# Design review: a minibinder against a peptidase M15A domain protein

The target was the peptidase M15A C-terminal domain-containing protein from Candidatus Methylumidiphilus alinenensis, possibly a single domain of it: MNRRVFLQCVAAGAAACALDWPGPAVAGNPPPRALWLLRGKEWGLLDIEAERDYRTACWLLRDTLKGQTAQASLRLLQTAAWMQAFLALYQVHRPFVVHSGFRTRFTNELAGGAKASLHMLDPQGFFHAMDIHMDGISPEYLGRLAALARQGGVGFYTDRKNGFVHIDDGRVRYWRG

The starting design was a minibinder of 63 residues: SLLNWLLKNVEDPDEAADIMQTYLKLQIELAKSMGNKEKEKEVKKKLKQVKKAYKAFKKARKQ

Modelled complex:
């Protein structure tokens, strides 16, 4: 009741501001599908629900140290797509630069990752995390944007020159690395 | 819309207010970086309205 009254008061005062929210699926509103990924000289502007483009996303997110590709969680890709759709409302059209995606056990240990890292495969064979930045947008901003989605964990690796943000689709949680 | 999403998914009014204010602050920061003064002013006005409504809500809850 009190939540409802508060939100209704805000709606009355902001009735002219139907705030655009290209967020997680709501009844009658499909989630964003476009995702632009860059890794080294490889890139794709992808429809994450199209089979060929989904495979390209998984390729771009592969364990490059071991040369191994695995399947990305669609929820993870939808979170990334949502972040880009939010930025596109303000005419920011840039790829996420991938620092890491799928990690084999070897790669995860080398990176100092947790034993239960969401960069590694779950029992169904899916990985659930990526480490990204976007040129011209601070990693701190990206982390705050990812946190707003409330779709999983957000790691802020932002106190460095080559900063990045970790996003995953696990439990909602936040940390600094 | 953000309002509809909050009504369906966020039960805690303090959390809903925080999400709404954070959303608006991120929009202000982005509008500034893009040099869009009209959008910046518009969103700042919305943020003031949300802050005022939340302050009134908190006051009423204490009584």
């Amino acid at each position: 009741m009190n939540r409802r009254v508060f939100l209704q008061c805000v709606a009355a005062g902001a009735a002219a501001c139907a705030l655009d929210w290209p967020g997680p699926a709501v009844a009658g509103n499909p989630p964003p599908r476009a995702l632009w990924l860059l890794r080294g000289k490889e890139w794709g502007l992808l429809d994450i629900e199209a089979e060929r483009d989904y495979r390209t996303a998984c390729w771009l997110l592969r364990d490059t140290l071991k040369g191994q590709t695995a399947q990305a969680s669609l929820r993870l890709l939808q979170t990334a797509a949502w972040m880009q759709a939010f930025l596109a409302l303000y005419q920011v059209h840039r790829p996420f630069v991938v620092h890491s995606g799928f990690r084999t056990r070897f790669t995860n240990e080398l990176a100092g990752g947790a034993k239960a890292s969401l960069h590694m495969l779950d029992p169904q064979g899916f990985f659930h995390a990526m480490d990204i930045h976007m040129d011209g947008i601070s990693p701190e901003y990206l982390g705050r944007l990812a946190a707003l989605a409330r779709q999983g964990g957000v790691g802020f690796y932002t106190d460095r020159k080559n900063g990045f943000v970790h996003i995953d689709d696990g439990r909602v949680r936040y940390w600094r690395g | 819309s953000l309002l509809n999403w909050l009504l369906k998914n966020v039960e805690d009014p303090d959390e809903a207010a925080d999400i709404m204010q954070t959303y608006l602050k991120l929009q202000i920061e982005l509008a500034k970086s893009m040099g869009n003064k009209e959008k910046e002013k518009e969103v700042k006005k919305k943020l003031k309205q949300v802050k005022k409504a939340y302050k009134a809500f908190k006051k009423a809850r204490k009584q």

All structures and binding outcomes in this review were predicted computationally, and none was measured.

The site was largely helical and hydrophobic, with a few arginines. Near the target's N-terminus it included R3, F6, L7, V10, L19 and W21, and further along the chain F86, L87, Y90, Y141, R144, L145, L148 and R150. The starting binder had three helices. Helix 2 reached across both parts of the site, while helices 1 and 3 mainly met the N-terminal part. Each candidate was built on the running best, initially the starting design, and compared with it. All substitutions were in the binder.

## K25H and L26F

The first candidate paired K25H with L26F in helix 2, and its predicted affinity declined from the running best. Binder K25 had only grazed target R144, whereas L26 had rested against target Y141, R144 and L145 and made a backbone hydrogen bond to Y141. The candidate could not be placed reliably on the target. A rigid phenyl ring may have crowded the space that leucine filled, though this pairing could not separate the two substitutions. Neither was kept.

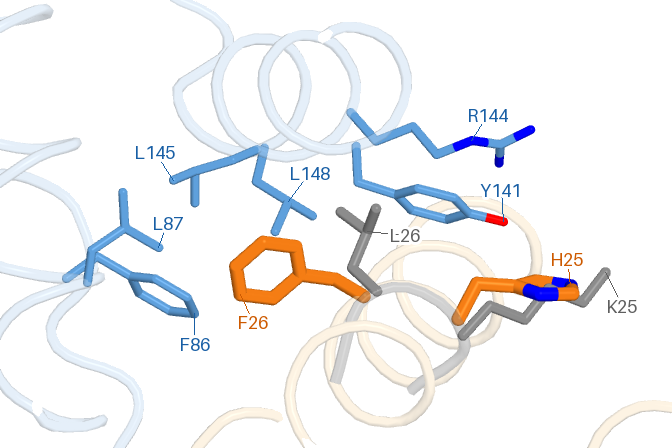
K25H and L26F are shown with target F86, L87, Y141, R144, L145 and L148, with old side chains in gray, new ones in orange and target residues in blue. Here and below, any dashes link polar atoms that lie close in one sampled model; the text goes by what most predictions agree on, which may be fewer bonds.

## L30G

L30G in helix 2 produced looser predicted binding than the running best and was dropped. The leucine had lain against target L87 and Y90, and with glycine the binder's position was uncertain. Glycine offers no side chain to bury and tends to destabilize helices, so either effect could have contributed.

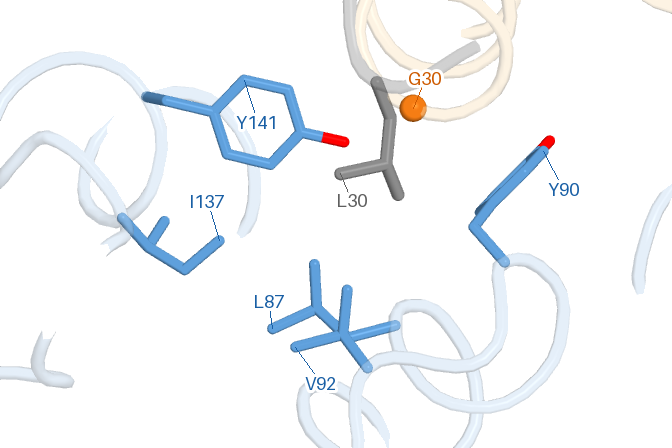
L30G is shown with target L87, Y90, V92, I137 and Y141.

## A17M

The A17M candidate came out at about parity in predicted affinity. In helix 2, the alanine had sat against target F6, which the longer methionine only brushed. Elsewhere, binder K46 moved from target C17 to A14, binder V50 gained target V10, and binder L2 lost target L19. These exchanges apparently brought no net benefit, and alanine stayed.

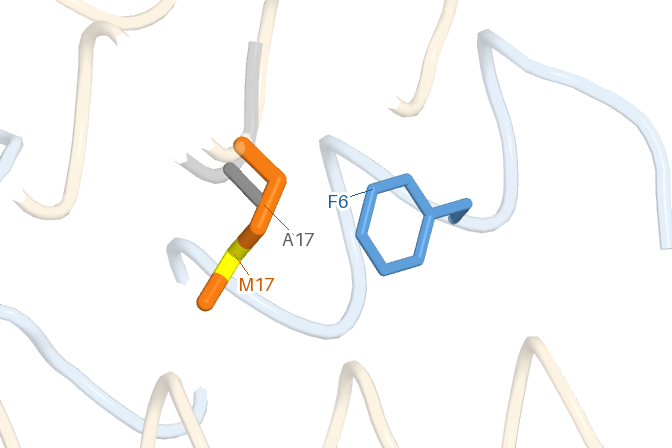
A17M is shown beside target F6.

## L3A

For L3A in helix 1, predicted affinity showed no real departure from the running best. Leucine had touched target L7 and A11, and alanine retained only A11. Binder I19 picked up target W21 and binder V50 picked up target V10, while binder K46 lost target C17. The leucine's bulk seemed dispensable, but the substitution was not adopted.

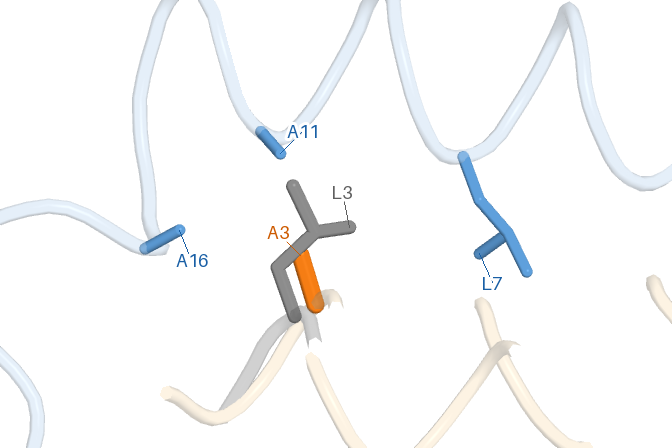
L3A is shown with target L7, A11 and A16.

## L26Y

L26Y loosened predicted binding relative to the running best and was discarded. No dependable arrangement emerged to replace the leucine's contacts with target Y141, R144 and L145. Here an aromatic ring was tested at position 26 alone, and the result suggested that a large, flat side chain with a hydroxyl suited this patch less well than leucine.

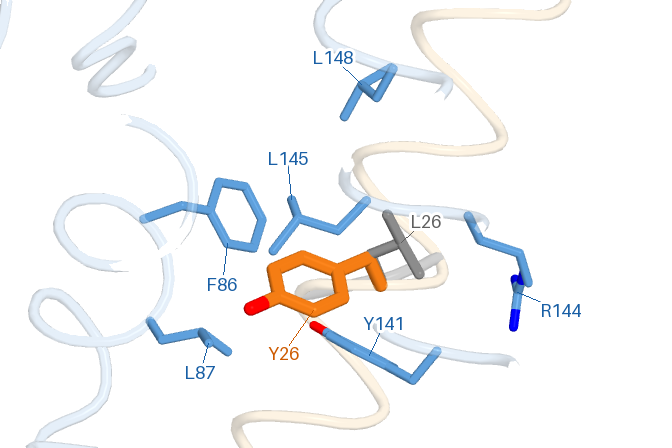
L26Y is overlaid on the earlier design's pose, with target F86, L87, Y141, R144, L145 and L148.

## Y54Q

Y54Q, in helix 3, led to a loss of predicted affinity and was not kept. The tyrosine had leaned on target F6, and the candidate's binding mode was left unresolved. Glutamine is polar and flexible, and probably could not replace the broad surface that one aromatic ring offers another.

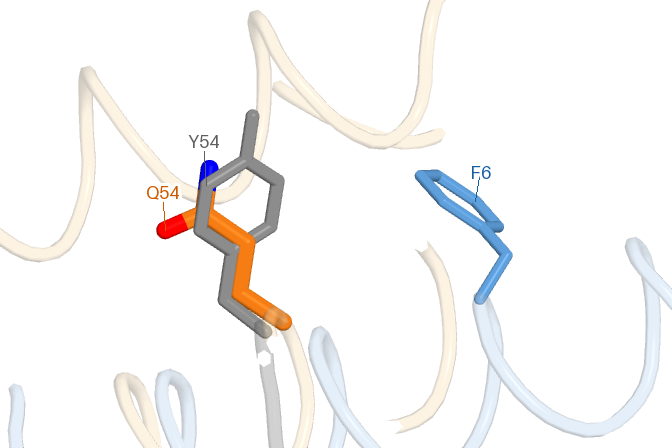
Y54Q is shown beside target F6.

## L26I

With L26I, computed affinity declined from the running best, so leucine stayed. The candidate had no trustworthy placement to compare with the leucine's fit against target Y141, R144 and L145. Isoleucine matches leucine in size and is similarly hydrophobic, but it branches closer to the backbone and is less favorable in helices. Excess bulk therefore could not explain every loss at position 26, and shape probably mattered.

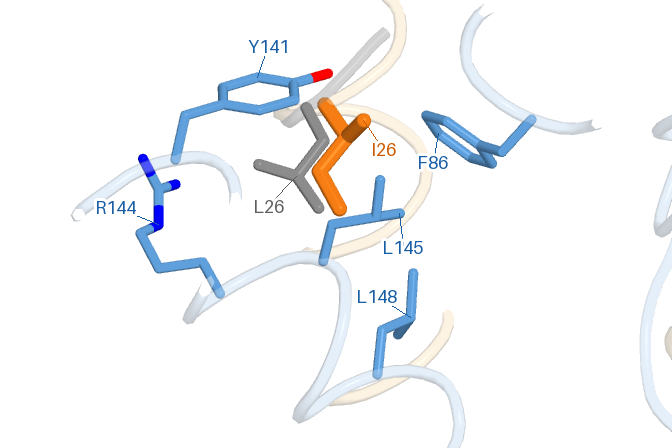
L26I is overlaid on the earlier design's pose, with target F86, Y141, R144, L145 and L148.

## K25Q

K25Q produced predicted binding about equivalent to the running best and was not carried forward. Lysine and glutamine both made only glancing contact with target R144, so removing a positive charge near that arginine seemed to matter little. This tolerance made L26F the likelier cause of the first candidate's decline, although histidine was never tested alone.

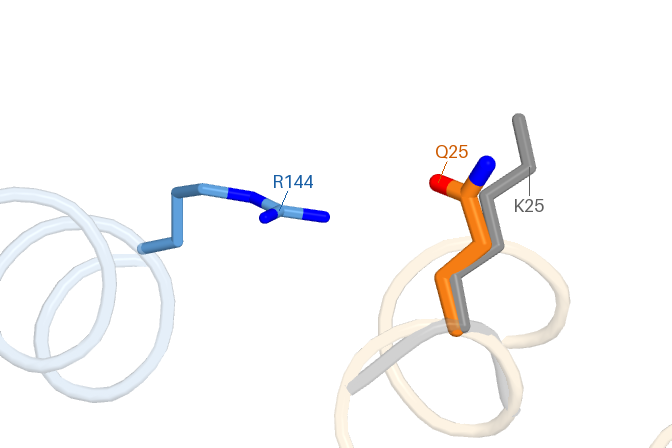
K25Q is shown beside target R144.

## L7I and K8N

The candidate carrying L7I and K8N in helix 1 was roughly level in predicted affinity. Binder residue 7 kept its backbone hydrogen bond to target R3 and its contact with the target's own L7, while residue 8 remained at the fringe of R3. A backbone bond can survive a change of side chain, which may explain the tolerance. Neither substitution was retained.

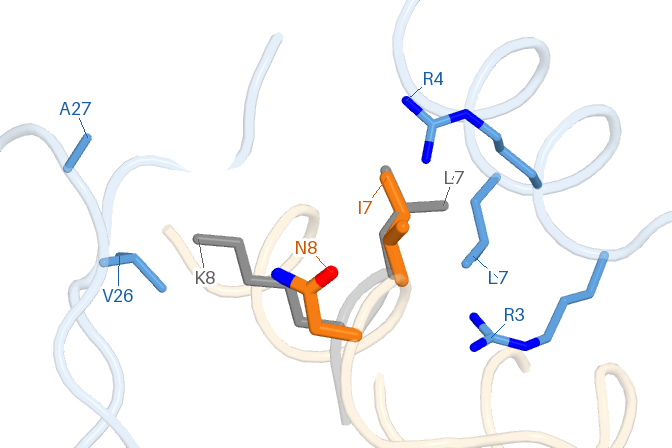
Binder L7I and K8N are shown with target R3, R4, L7, V26 and A27.

## L30Q

Predicted affinity for L30Q fell below the running best, and the candidate was set aside. Where leucine had covered target L87 and Y90, the glutamine version gave no reliable geometry. Glutamine is comfortable in a helix and close to leucine in size, so lost hydrophobic contact was the simplest explanation covering both this result and L30G.

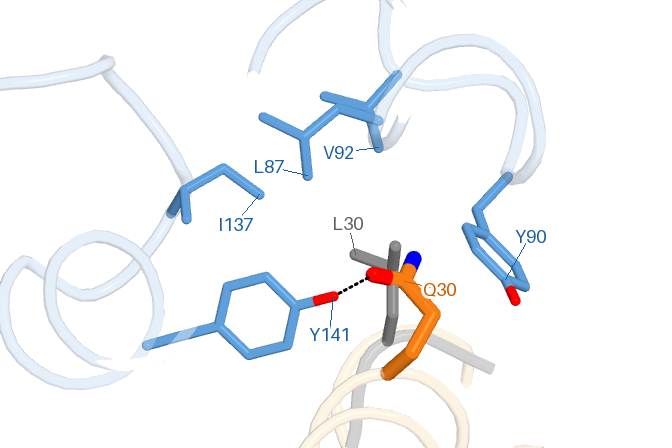
L30Q is shown with target L87, Y90, V92, I137 and Y141.

## E11Q

E11Q, in the loop after helix 1, left modelled binding essentially equivalent to the running best. Glutamate had scarcely reached target R3, and the glutamine version made a backbone hydrogen bond to it. The new bond brought no evident benefit, perhaps because a negative charge near the arginine was lost with it. The starting design remained the running best.

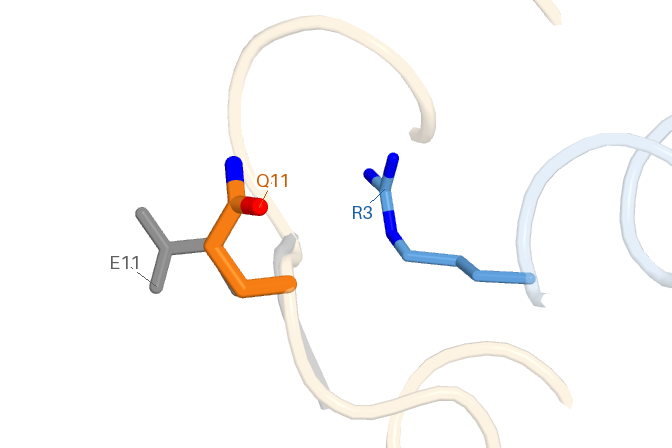
E11Q is shown beside target R3.

## A16M and K46Q

Combining A16M in helix 2 with K46Q in helix 3 gave a large gain in predicted affinity. Binder A16 had hardly reached target L7, whereas methionine lay against both F6 and L7. Binder residue 46 moved from target C17 to G13. Along helix 2, binder I19 traded target L148 for W21, binder L26 gained target L148, binder Q27 gained target F86, and binder Y23 lost target L19.

The long, flexible methionine plausibly filled hydrophobic space that alanine had left open, and neutral glutamine may have sat more easily than lysine against a nonpolar stretch. Neither was tested alone, so the credit belonged to the pair. This candidate became the running best.

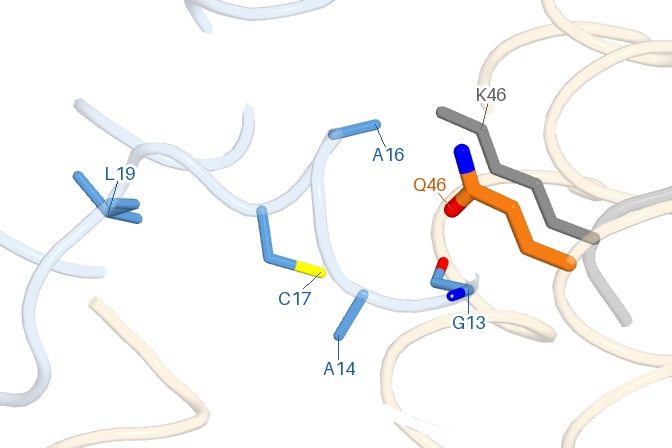
K46Q is shown with target G13, A14, A16, C17 and L19.

## L26V

L26V brought a steep decline in predicted affinity from the new running best and was rejected. Leucine had by now been in contact with target F86, Y141, R144, L145 and L148, and the valine candidate could not be positioned with confidence. Valine is shorter and branches next to the backbone, so it probably could not reach as far among those residues. Larger, equal-sized and smaller replacements had all fared worse, pointing to a need for leucine's particular shape.

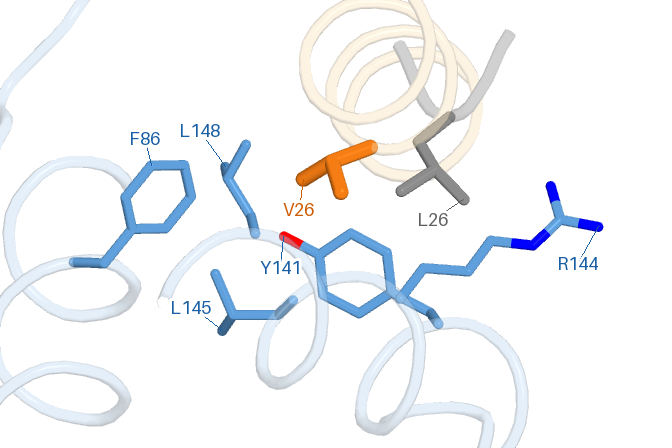
L26V is shown with target F86, Y141, R144, L145 and L148.

## M34V

M34V, near the end of helix 2, produced tighter predicted binding than the running best. Methionine had pressed on target V92, while valine only skimmed Y90 and V92. These lighter contacts did not explain the improvement. The substitution was carried forward with A16M and K46Q.

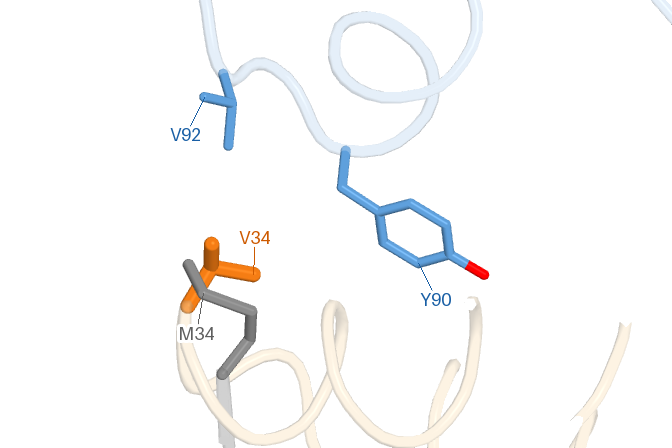
M34V is shown with target Y90 and V92.

## E15Q

The E15Q candidate stayed near parity in predicted affinity and was not adopted. In helix 2, the glutamate's salt bridge to target R150 gave way to a marginal contact, and binder M16 lost touch with target R3. The bridge apparently contributed little, as often happens when water competes for a charge pair.

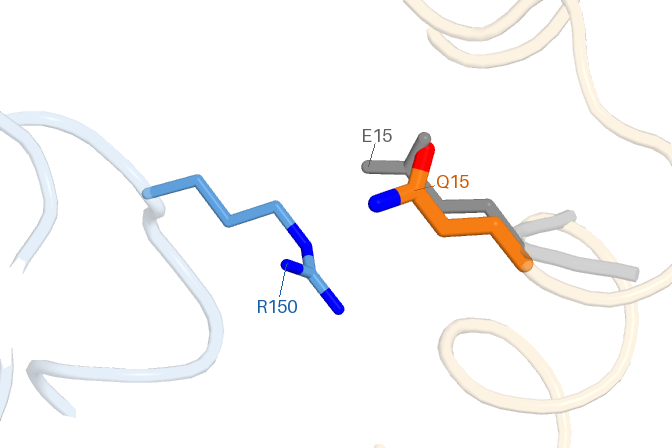
E15Q is shown beside target R150.

## E29F

For E29F, also in helix 2, predicted affinity dropped far below the running best. Glutamate had formed a salt bridge with target R144, and with phenylalanine no credible complex emerged. Unlike E15Q, this substitution both removed a charge and added a bulky ring, so the cost could have come from the lost bridge, from crowding or from both. Glutamate stayed.

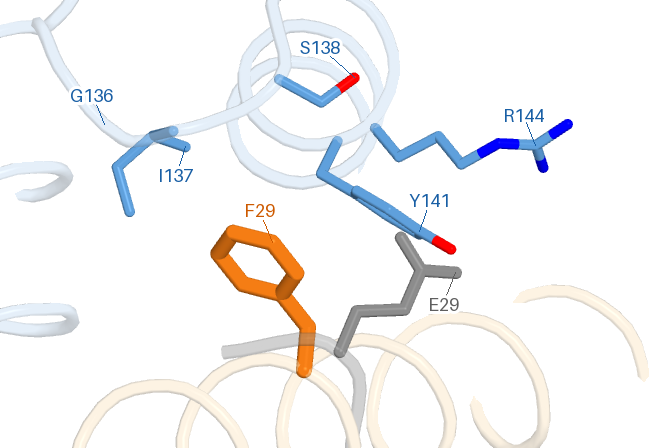
E29F is shown with target G136, I137, S138, Y141 and R144.

## Q27E

Q27E in helix 2 tightened predicted binding, and the candidate became the running best. Like glutamine, glutamate lay against target F86 and Y90 and hydrogen-bonded to Y90. The binder shifted on the target, however. In helix 1, binder L2 gained contacts with target W82 and A85 and a backbone hydrogen bond to W82. Binder L2 and W5 both left target W21, and binder L7 left target L7.

A carboxylate can accept a stronger hydrogen bond from tyrosine than an amide can, which may have helped, as may the new seating of helix 1. The unchanged local contacts did not reveal why the binder moved.

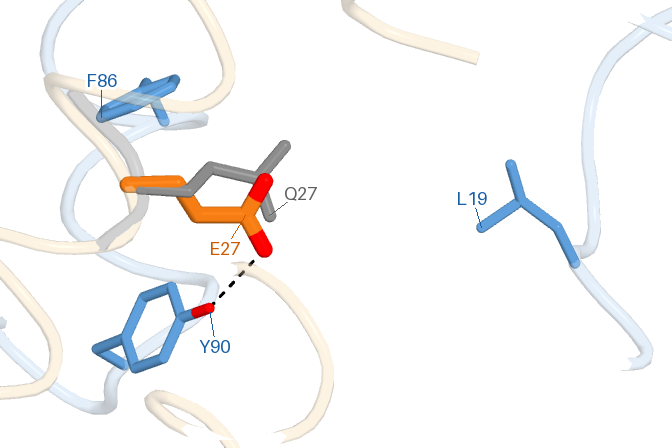
Q27E is shown with target L19, F86 and Y90.

## W5F

W5F in helix 1 yielded about the same predicted affinity and was not kept. Tryptophan had contacted target P31, W82 and Q151, and phenylalanine held on to the first two. A single ring seemed sufficient to cover the target's proline and tryptophan.

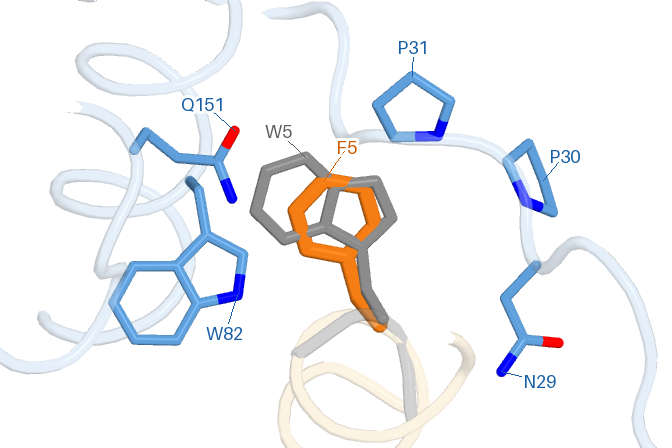
W5F is shown with target N29, P30, P31, W82 and Q151.

## F57Y

With F57Y in helix 3, computed affinity did not depart appreciably from the running best. The ring stayed on target F6 and exchanged target M1 for R3, while binder Q49 lost target C17 and binder A53 lost target V10. Preserving the aromatic contact with F6 may have been what counted. Phenylalanine was retained.

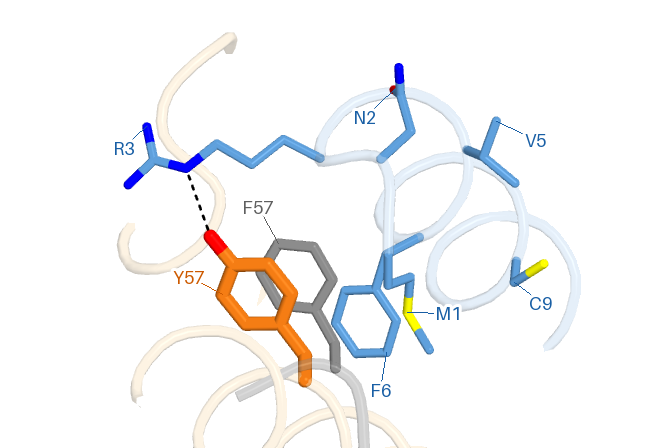
F57Y is shown with target M1, N2, R3, V5, F6 and C9.

## The final design: A16M, Q27E, M34V and K46Q

The best design overall carried these four substitutions and was predicted to bind far better than the start.

Its sequence was: SLLNWLLKNVEDPDEMADIMQTYLKLEIELAKSVGNKEKEKEVKKQLKQVKKAYKAFKKARKQ

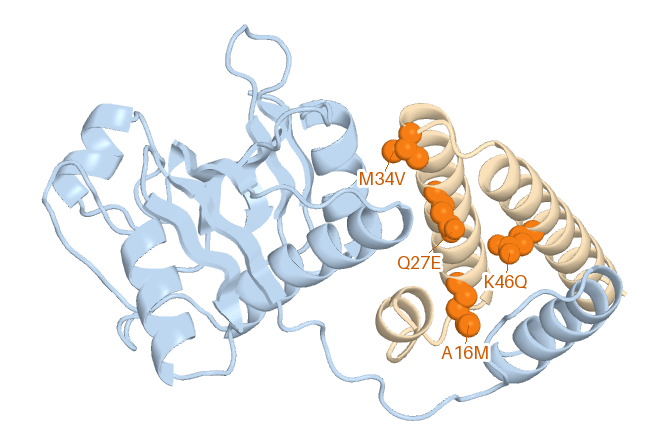
The final complex is shown with the target in pale blue, the binder in pale orange, and the side chains of A16M, Q27E, M34V and K46Q as orange spheres.

## What this target wants from a binder

The predictions favored an interface built around helix 2. Binder position 26 called for leucine against target F86, Y141, R144, L145 and L148, and aromatic or beta-branched replacements fared worse. Position 30 favored a hydrophobic side chain against target F86, L87 and Y90, with leucine ahead of glycine and glutamine. Glutamate was preferred to phenylalanine at 29, opposite target R144, and to glutamine at 27, opposite target Y90. Valine outperformed methionine at 34 for reasons that remained unclear.

Around target F6, the predictions favored keeping the aromatic binder Y54, and either phenylalanine or tyrosine served at 57. Methionine at 16, on target F6 and L7, and glutamine at 46 were favored as a pair, and together gave the largest predicted gain in affinity.

The substitutions tried at binder positions 3, 5, 7, 8, 11, 15 and 17, along with K25Q, made little difference, although most were assessed before the binder shifted. The changes to avoid, by these predictions, were reshaping binder L26, stripping nonpolar surface from L30 or Y54, and replacing the charge of E29 with a bulky ring.